A protein surface that mixes carboxylates with exposed hydrophobic side chains poses an awkward problem: a binder has to cover the greasy parts without stranding charges away from water. The site here was such a surface, largely helical and bordered by loops, on the non-specific DNA-binding protein Dps from Bacteroidota. None of these binders was made or assayed, so all structures and effects on binding are computed predictions.

Target sequence: MSAKSEKRVFKKLGYNKDESEKIVASLNQLLANYHVHYQKLRNFHWNVTGGDFFDLHEKFEELYTESFANIDLIAERIRVFGMTPYSLMKDYLEKADIKEVGTDLSSREMVEEVLRDFQSLVDSMDVCAVKVADLGDKATEDMLVAFIKSLELHHWMLSSFLKE

Starting design, a 91-residue minibinder: MTLAELEAQIRRKFARRARRGRAAMPDMLRERVARIERVYGDPNSPRARRYVREVRAQAREMRRRFGPFFRRMERRRLRRARRQYRRRARR

Folding the sequences together gives this model.
């Protein structure tokens, strides 16, 4: 899509260039965090071993499947503004606040890491939701609230797993 | 350890987790509400009040879903344990 087409898209939504850039910057930061989180969940899905606890292998798969869907929704929302989402692995690693971890974590350490990621994502989405709501972007706000609700449920279920 | 003893151990573990998870919900809800009120600047604004109502509604929904979800996870864990026990017994 050309630069002319991008300009027309965000004007149709009623946002000026500065407003669109602010929304997109926040969504790109979130997109980077979600990508690092997504790969971390796959690492855990592949590498979790042992125990007579809650089936974390299947749980990590459920979580990365949801993260995969949310990534697409964030990227598509950026495209609605006629702008290009971060698309390179190096951009995700450079921009994300969420950090990669190794492959030698215990199952408990994996869950603790996922719970930290959930809190980081919810905190980021709360701030982003305020910003987009102030700009009148109801569609982005509603998307973020839905993601938050799902992560809150997952957080409670996983944290209960640690309560032995 | 017998299969029955293993199953009892699993059931006790899930019962403890379920009890403690339910007990944690009030504090988690309070923390979430407090964060909404801090982040949105004016806790009395229609938007902040809407978010608090949504968080409380979500907490009610989560409480309703907790038991069935936890029972399902327990059943899956028991099935897995039975399969693993039978494999070891065949060795």
């Amino acid at each position: 899509m050309s630069a002319k087409s991008e300009k027309r898209v965000f004007k149709k939504l009623g946002y000026n260039k500065d407003e669109s850039e602010k929304i997109v910057a926040s969504l790109n930061q979130l997109l980077a965090n979600y990508h690092v989180h997504y790969q971390k969940l796959r690492n855990f899905h592949w590498n979790v071993t042992g125990g007579d606890f809650f089936d974390l292998h299947e749980k990590f798969e459920e979580l990365y499947t949801e993260s995969f869907a949310n990534i697409d929704l964030i990227a598509e929302r950026i495209r609605v503004f006629g702008m290009t989402p971060y698309s390179l692995m190096k951009d995700y690693l450079e921009k994300a606040d969420i950090k990669e971890v190794g492959t030698d974590l215990s199952s408990r350490e994996m869950v603790e890491e996922v719970l930290r990621d959930f809190q980081s994502l919810v905190d980021s989405m709360d701030v982003c939701a305020v910003k987009v709501a102030d700009l009148g972007d109801k569609a982005t706000e509603d998307m973020l609230v839905a993601f938050i609700k799902s992560l809150e449920l997952h957080h409670w279920m996983l944290s209960s797993f640690l309560k032995e | 350890m017998t299969l029955a003893e293993l199953e009892a151990q699993i059931r006790r573990k899930f019962a403890r987790r379920a009890r403690r998870g339910r007990a944690a919900m009030p504090d988690m809800l309070r923390e979430r509400v407090a964060r909404i009120e801090r982040v949105y600047g004016d806790p009395n604004s229609p938007r902040a009040r809407r978010y608090v109502r949504e968080v409380r509604a979500q907490a009610r929904e989560m409480r309703r879903r907790f038991g069935p979800f936890f029972r399902r996870m327990e059943r899956r864990r028991l099935r897995r344990a039975r399969r693993q026990y039978r494999r070891r017994a065949r060795r």

The binder met the target with two arginine-rich helices. Its Gly21, Met25, Met28, Met62 and Phe66 gathered around target Trp156, while its Arg32 and Arg35 reached toward the target's acidic Asp123, Asp126 and Glu152. In each round a script made one or two replacements in the parent, meaning the best binder so far.

Round 1 tried R22K in the first helix, where the arginine only grazed target Trp156. The variant was predicted to bind far worse. Lysine grazed the same ring, while elsewhere binder Arg17 and Tyr51 lost hydrogen bonds to the target. The local contacts did not explain so large a penalty for a change that preserved charge.

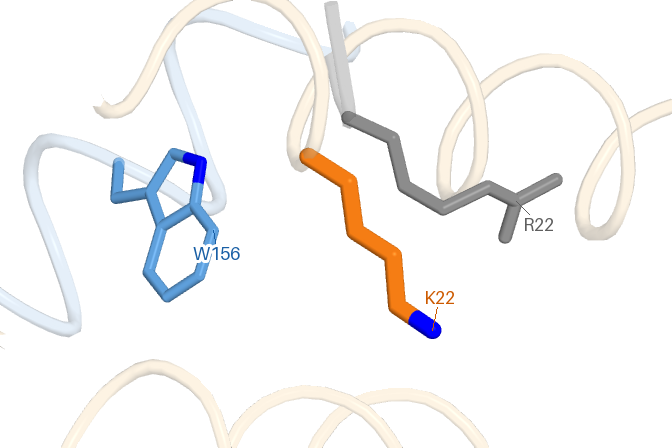
R22K beside target Trp156, with the old side chain in gray, the new one in orange and target residues in blue. These views use one predicted model apiece and draw its polar contacts as dashes; some don't hold up in repeat predictions, and the text doesn't count them.

Round 2 made E54Q in the second helix, replacing a glutamate that lightly touched target Val145 and Lys149. Predicted affinity decreased. Glutamine kept only the faint contact with Val145, and binder Arg17 and Arg20 changed partners some distance away. No clear cause emerged from these contacts.

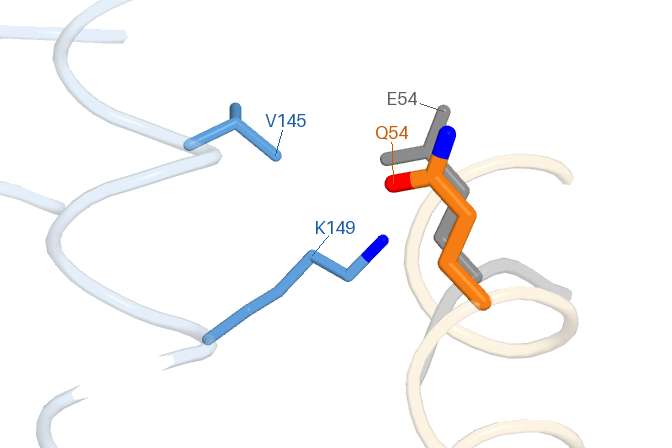
E54Q with target Val145 and Lys149.

Round 3 combined R47S+E54S, both in the second helix. Binder Arg47 had rested on target Ala133 and formed a salt bridge with Asp134, while binder Glu54 made the light contacts just described. The pair was predicted to be harmless, with no real gain, and the parent stayed. Ser47 made no lasting contact, but Ser54 hydrogen-bonded to target Lys149. That bond might have offset a loss, or the salt bridge might have been worth little.

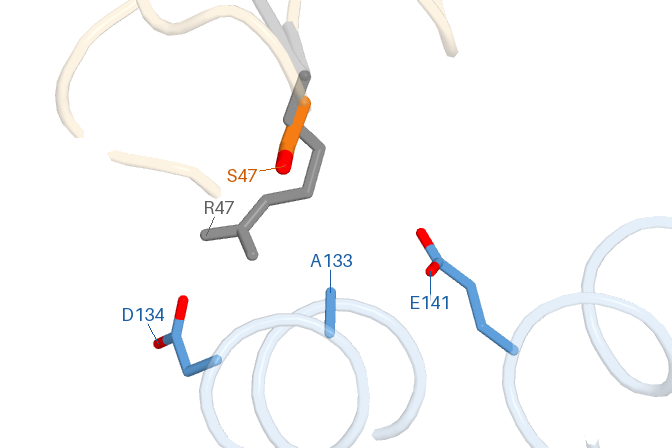
R47S with target Ala133, Asp134 and Glu141.

In round 4, Q58H replaced a second-helix glutamine that lay against target Lys149 and hydrogen-bonded to its backbone. This was a better predicted binder and became the parent. Histidine preserved both interactions and also leaned on target Glu152. An imidazole combines hydrogen bonding with a flat face, so it probably covered more surface while still satisfying the backbone.

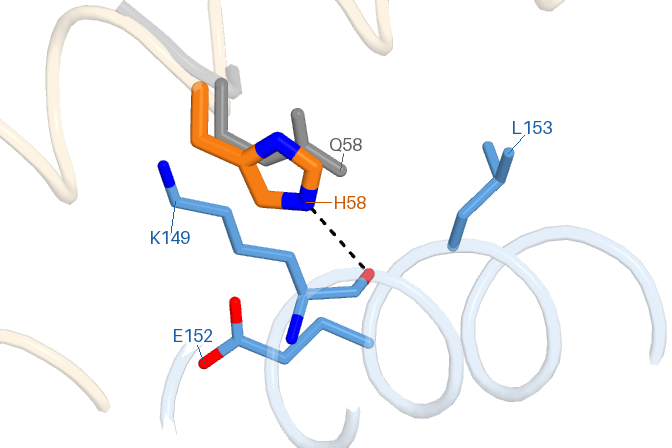
Q58H with target Lys149, Glu152 and Leu153.

Round 5 tested R35T in the first helix. The arginine had formed salt bridges with target Asp123 and Asp126, besides lying against Asp123 and hydrogen-bonding to its backbone. The replacement was predicted to be harmful. Threonine merely brushed Asp126. Its short, branched side chain probably reached too little of the acidic patch, and it also suits a helix less well, so charge need not have been the whole explanation.

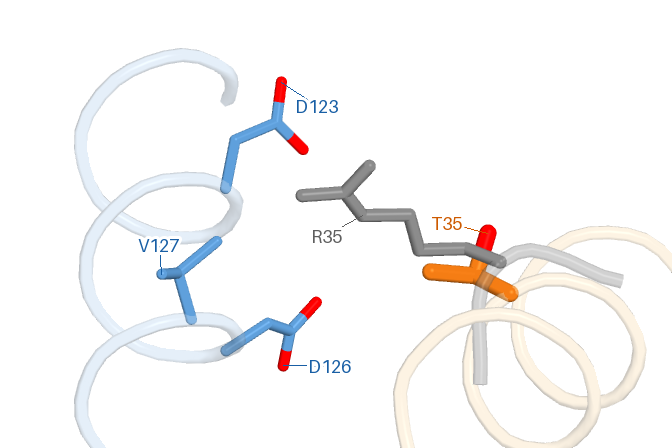
R35T with target Asp123, Asp126 and Val127.

Round 6 paired R22M+I36H, at first-helix positions that had only glancing contact with target Trp156 and Asp126, respectively. Predicted affinity fell steeply. Met22 settled against the tryptophan, but His36 had no consistent partner, and binder Val39 lost contact with target Asp126. The penalty could not be assigned to either replacement, though added contact with Trp156 evidently did not ensure a gain.

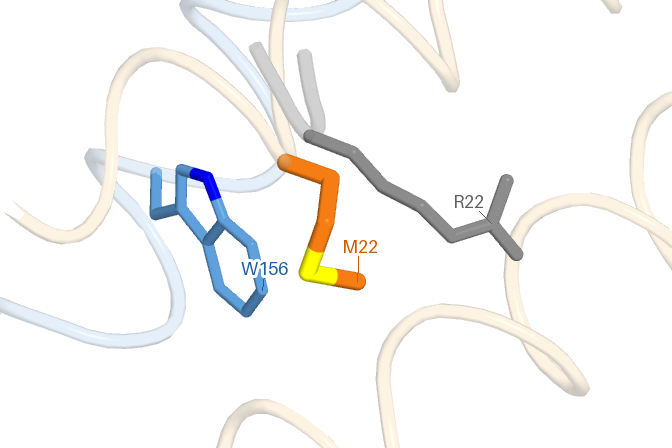
R22M beside target Trp156.

Round 7 introduced M28F, replacing a first-helix methionine that nestled against target Trp156. The result was a much poorer predicted binder. Phenylalanine lay against target Glu152 instead, and binder Arg17 and Arg20 lost contacts near the target's C-terminus. A flexible methionine can mold itself to an indole ring, a fit that the rigid phenyl group apparently could not reproduce.

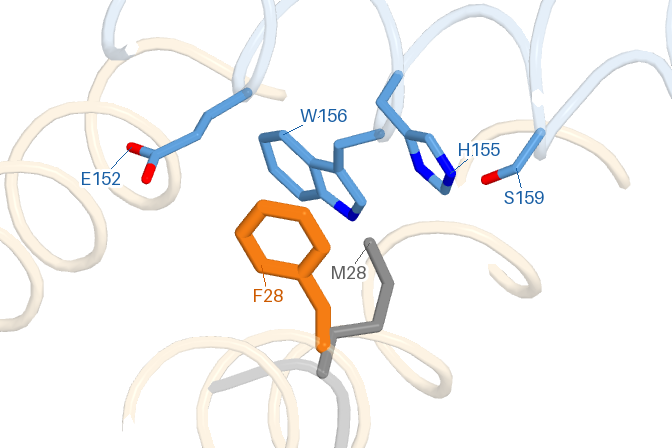
M28F with target Glu152, His155, Trp156 and Ser159.

Round 8 made R80S, far along the second helix, where the parent's arginine touched target Phe54. Predicted affinity was essentially unchanged, and the parent was retained. Serine had no regular contact with the target, while binder Met73 and Arg17 picked up contacts with target Phe54 and Phe53, respectively. Other side chains seemed able to cover this edge of the site.

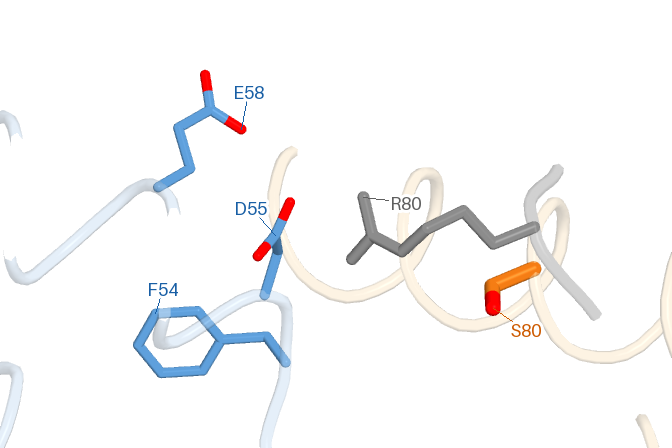
R80S with target Phe54, Asp55 and Glu58.

Round 9 brought R22L+R32Q to the first helix. Binder Arg22 had skimmed target Trp156, and binder Arg32 had made salt bridges to target Asp126 and Glu152. Together the replacements were predicted to be very harmful. Leu22 lay against the tryptophan, Gln32 hydrogen-bonded to Glu152, and binder Arg35 shifted to form a salt bridge with that glutamate. Losing charge between the acids was a plausible cost, but every variant lacking Arg22 had also fared badly, so the effects could not be separated.

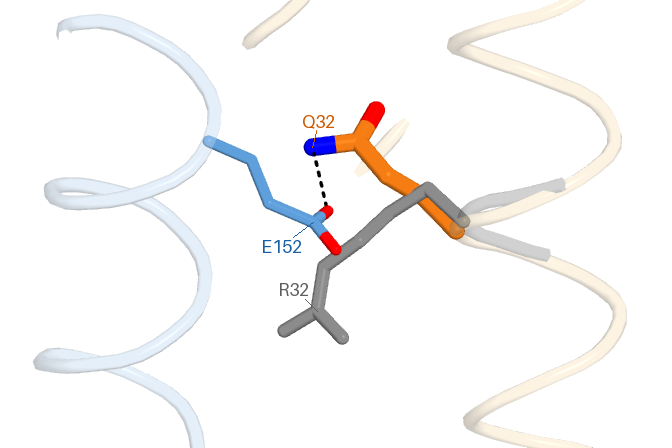
R32Q beside target Glu152, with the old binder superimposed on the new pose.

Round 10 used M28Y, again replacing the methionine that lay against target Trp156. This variant was predicted to bind worse. Like phenylalanine, tyrosine contacted target Glu152 in place of the tryptophan, but it also formed a hydrogen bond there. That may explain why the penalty was milder than with phenylalanine.

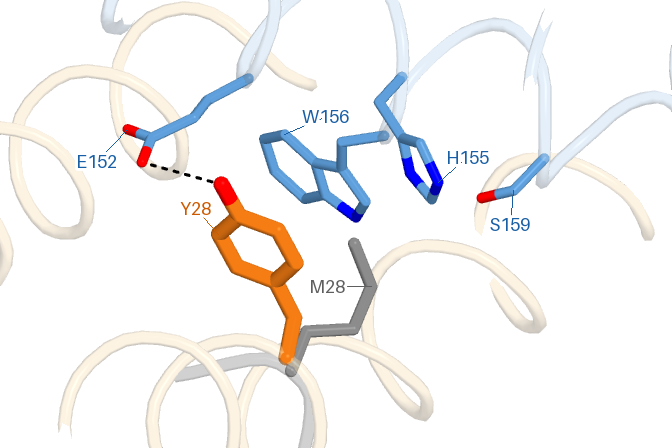
M28Y with target Glu152, His155, Trp156 and Ser159.

Round 11 put a small side chain at the same Trp156 contact with M28A. Predicted affinity decreased sharply. Alanine made no sustained contact with the target, and the binder adopted a different pose. Both rings and the methyl group had now lost touch with the tryptophan, suggesting that methionine's reach and flexibility helped seat the binder.

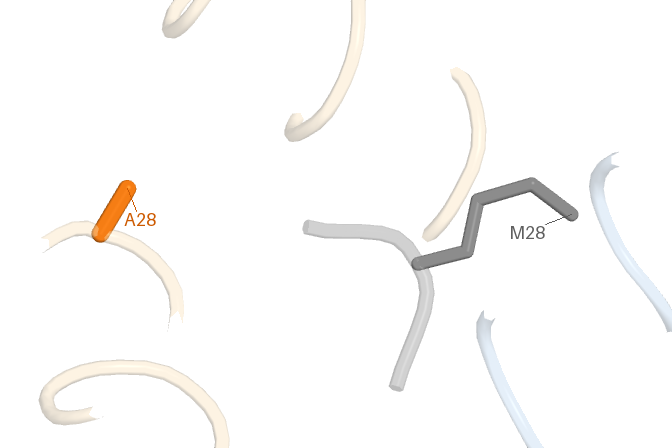
M28A, with the old binder superimposed on the new pose and no target residue near enough to be drawn.

Round 12 tried R47P at the second-helix arginine that formed a salt bridge with target Asp134. It was predicted to bind about as well as the parent, which was kept. Proline had no stable target contact, while binder Tyr51 gained a hydrogen bond to target Asp126. As with serine earlier, the salt bridge looked dispensable. Proline often disrupts helices, so its tolerance here should not be generalized.

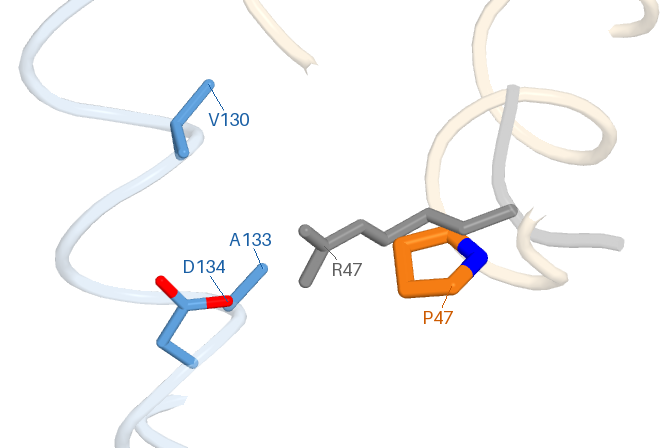
R47P with target Val130, Ala133 and Asp134.

Round 13 combined R35Q+Y51F. Binder Arg35 had engaged target Asp123 and Asp126, and binder Tyr51, in the second helix, had hydrogen-bonded to target Glu141. The combination was predicted to be harmless but no improvement, leaving the parent in place. Gln35 only brushed the aspartates, and Phe51 rested on target Val145. Either glutamine was an easier substitute than threonine, or a gain at position 51 masked a loss at 35.

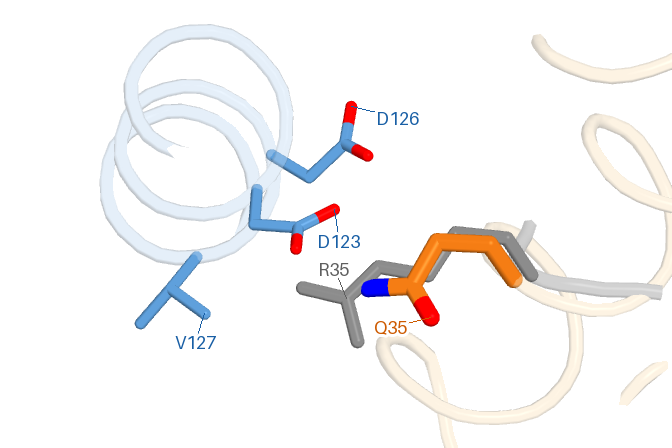
R35Q with target Asp123, Asp126 and Val127.

Round 14 made Y51R alone, replacing the tyrosine that bonded to target Glu141. Predicted affinity increased, and the variant became the new parent. Arginine lay against target Val145 without forming a salt bridge. Its aliphatic stem probably supplied the nonpolar contact, and its charge may have suited the acidic surroundings, though the contacts did not establish that.

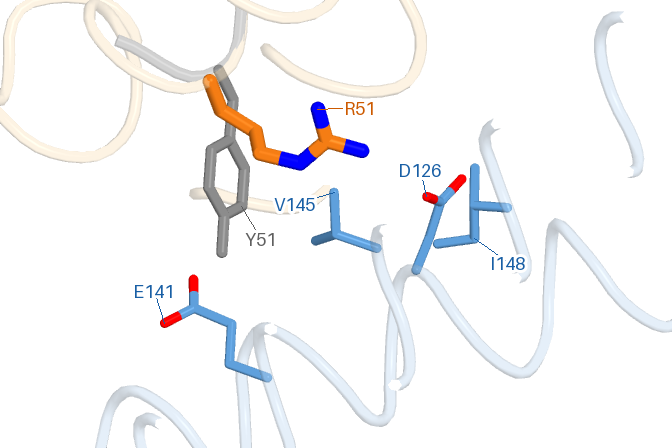
Y51R with target Asp126, Glu141, Val145 and Ile148.

In round 15, F66L replaced a second-helix ring that spanned target Trp156, Met157 and Ser160. Predicted binding hardly moved, so the parent stood. Leucine kept only the Trp156 contact, and binder Arg77 gained a salt bridge with target Asp55. A smaller hydrophobic side chain seemed sufficient, perhaps because it still reached the tryptophan.

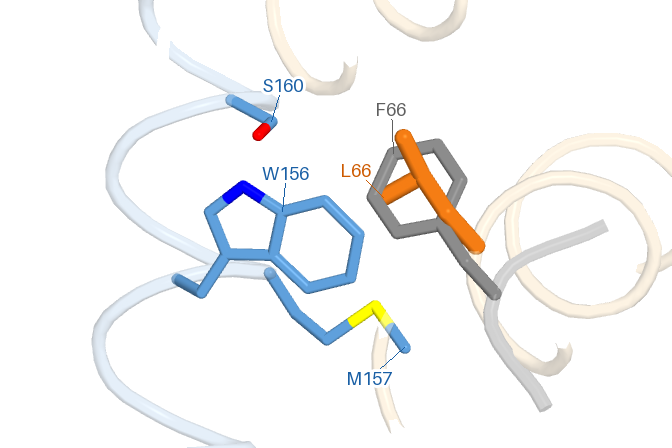
F66L with target Trp156, Met157 and Ser160.

Round 16 joined R17Q+M25L in the first helix. Binder Arg17 had formed salt bridges with target Asp52 and Glu164, touched Phe161 and hydrogen-bonded to its backbone; binder Met25 had rested on target Trp156. The variant was predicted to bind better, and both replacements were carried forward. Gln17 gave up the salt bridges, kept the Phe161 interactions and added a hydrogen bond to the backbone of target Lys163. Leu25 stayed on Trp156. An amide may suit exposed backbone well, and leucine has less flexibility to lose on binding, but neither replacement was tested alone.

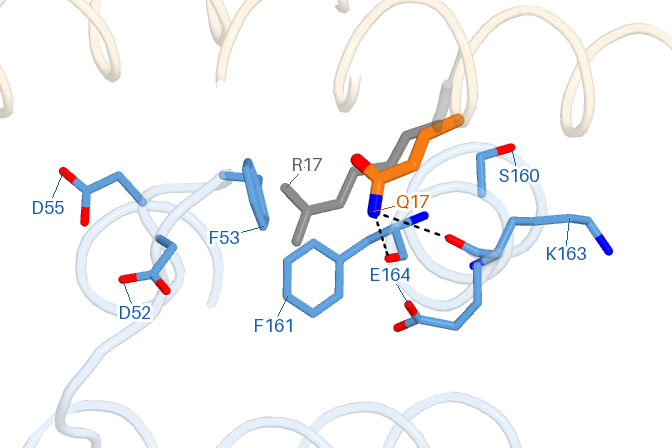
R17Q with target Asp52, Phe53, Asp55, Ser160, Phe161, Lys163 and Glu164.

Round 17 tested G21A, at a first-helix glycine whose backbone hydrogen-bonded to target Trp156. This was a poorer predicted binder. Alanine retained the bond and pressed against the ring, but binder Gln17 lost its hydrogen bonds to the backbone of target Phe161 and Lys163. Although alanine usually stabilizes helices, its methyl group may have prevented a close approach here.

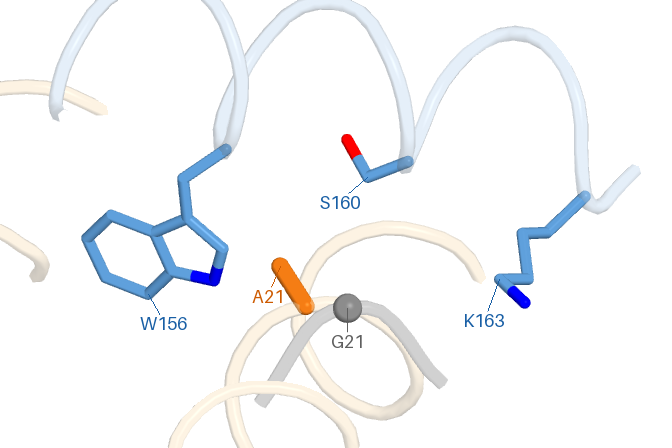
G21A with target Trp156, Ser160 and Lys163.

Round 18 made M62Y, replacing a second-helix methionine fitted against target Glu152, Leu153 and Trp156. It was predicted to bind much worse. Tyrosine kept those contacts, reached target Lys149, and hydrogen-bonded to both the Lys149 backbone and Glu152. Meanwhile, binder Arg35 lost its salt bridge to target Asp126 and its hydrogen bond to the Asp123 backbone. The bulkier ring may have gained local contacts at the expense of the overall fit.

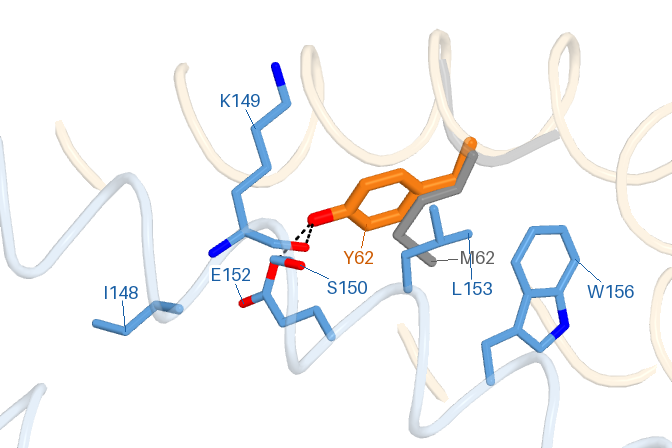
M62Y with target Ile148, Lys149, Ser150, Glu152, Leu153 and Trp156.

The best design overall was the parent from round 16, carrying R17Q+M25L+Y51R+Q58H. It was predicted to bind far better than the starting design, and its interface was modelled with confidence.

Final design: MTLAELEAQIRRKFARQARRGRAALPDMLRERVARIERVYGDPNSPRARRRVREVRAHAREMRRRFGPFFRRMERRRLRRARRQYRRRARR

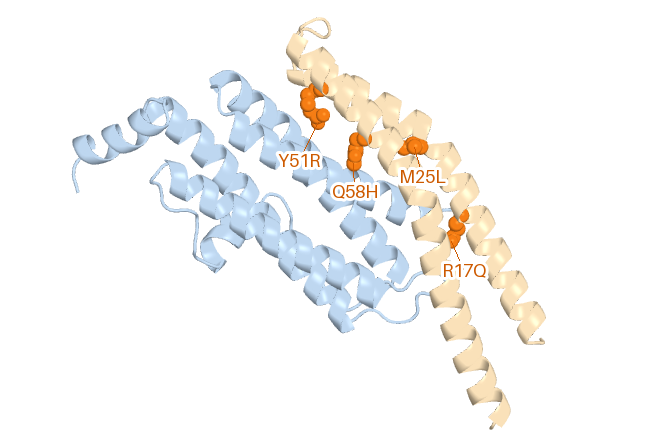
The whole final complex, with the target in pale blue, the binder in pale orange and side chains that differ from the start as orange spheres.

For this target, the predictions favored a close, nonpolar fit around its Trp156. On the binder, that meant glycine at 21, flexible methionines at 28 and 62, and phenylalanine or leucine at 66. Around this core, they favored histidine at 58 against target Lys149 and Glu152, and arginine at 51 over target Val145. Glutamine at 17, bonding to the target's C-terminal backbone, was favored together with leucine at 25.

Arginines at binder positions 32 and 35 remained sensible partners for the target's acidic patch, though neither charge was shown to be essential, while those at 47 and 80 were expendable. Binder Arg22 was worth keeping for reasons its contacts did not reveal. The predictions argued against aromatic rings at 28 or 62, alanine at 21 or 28, threonine at 35 and glutamine at 54, and against assuming that an extra contact makes a better fit.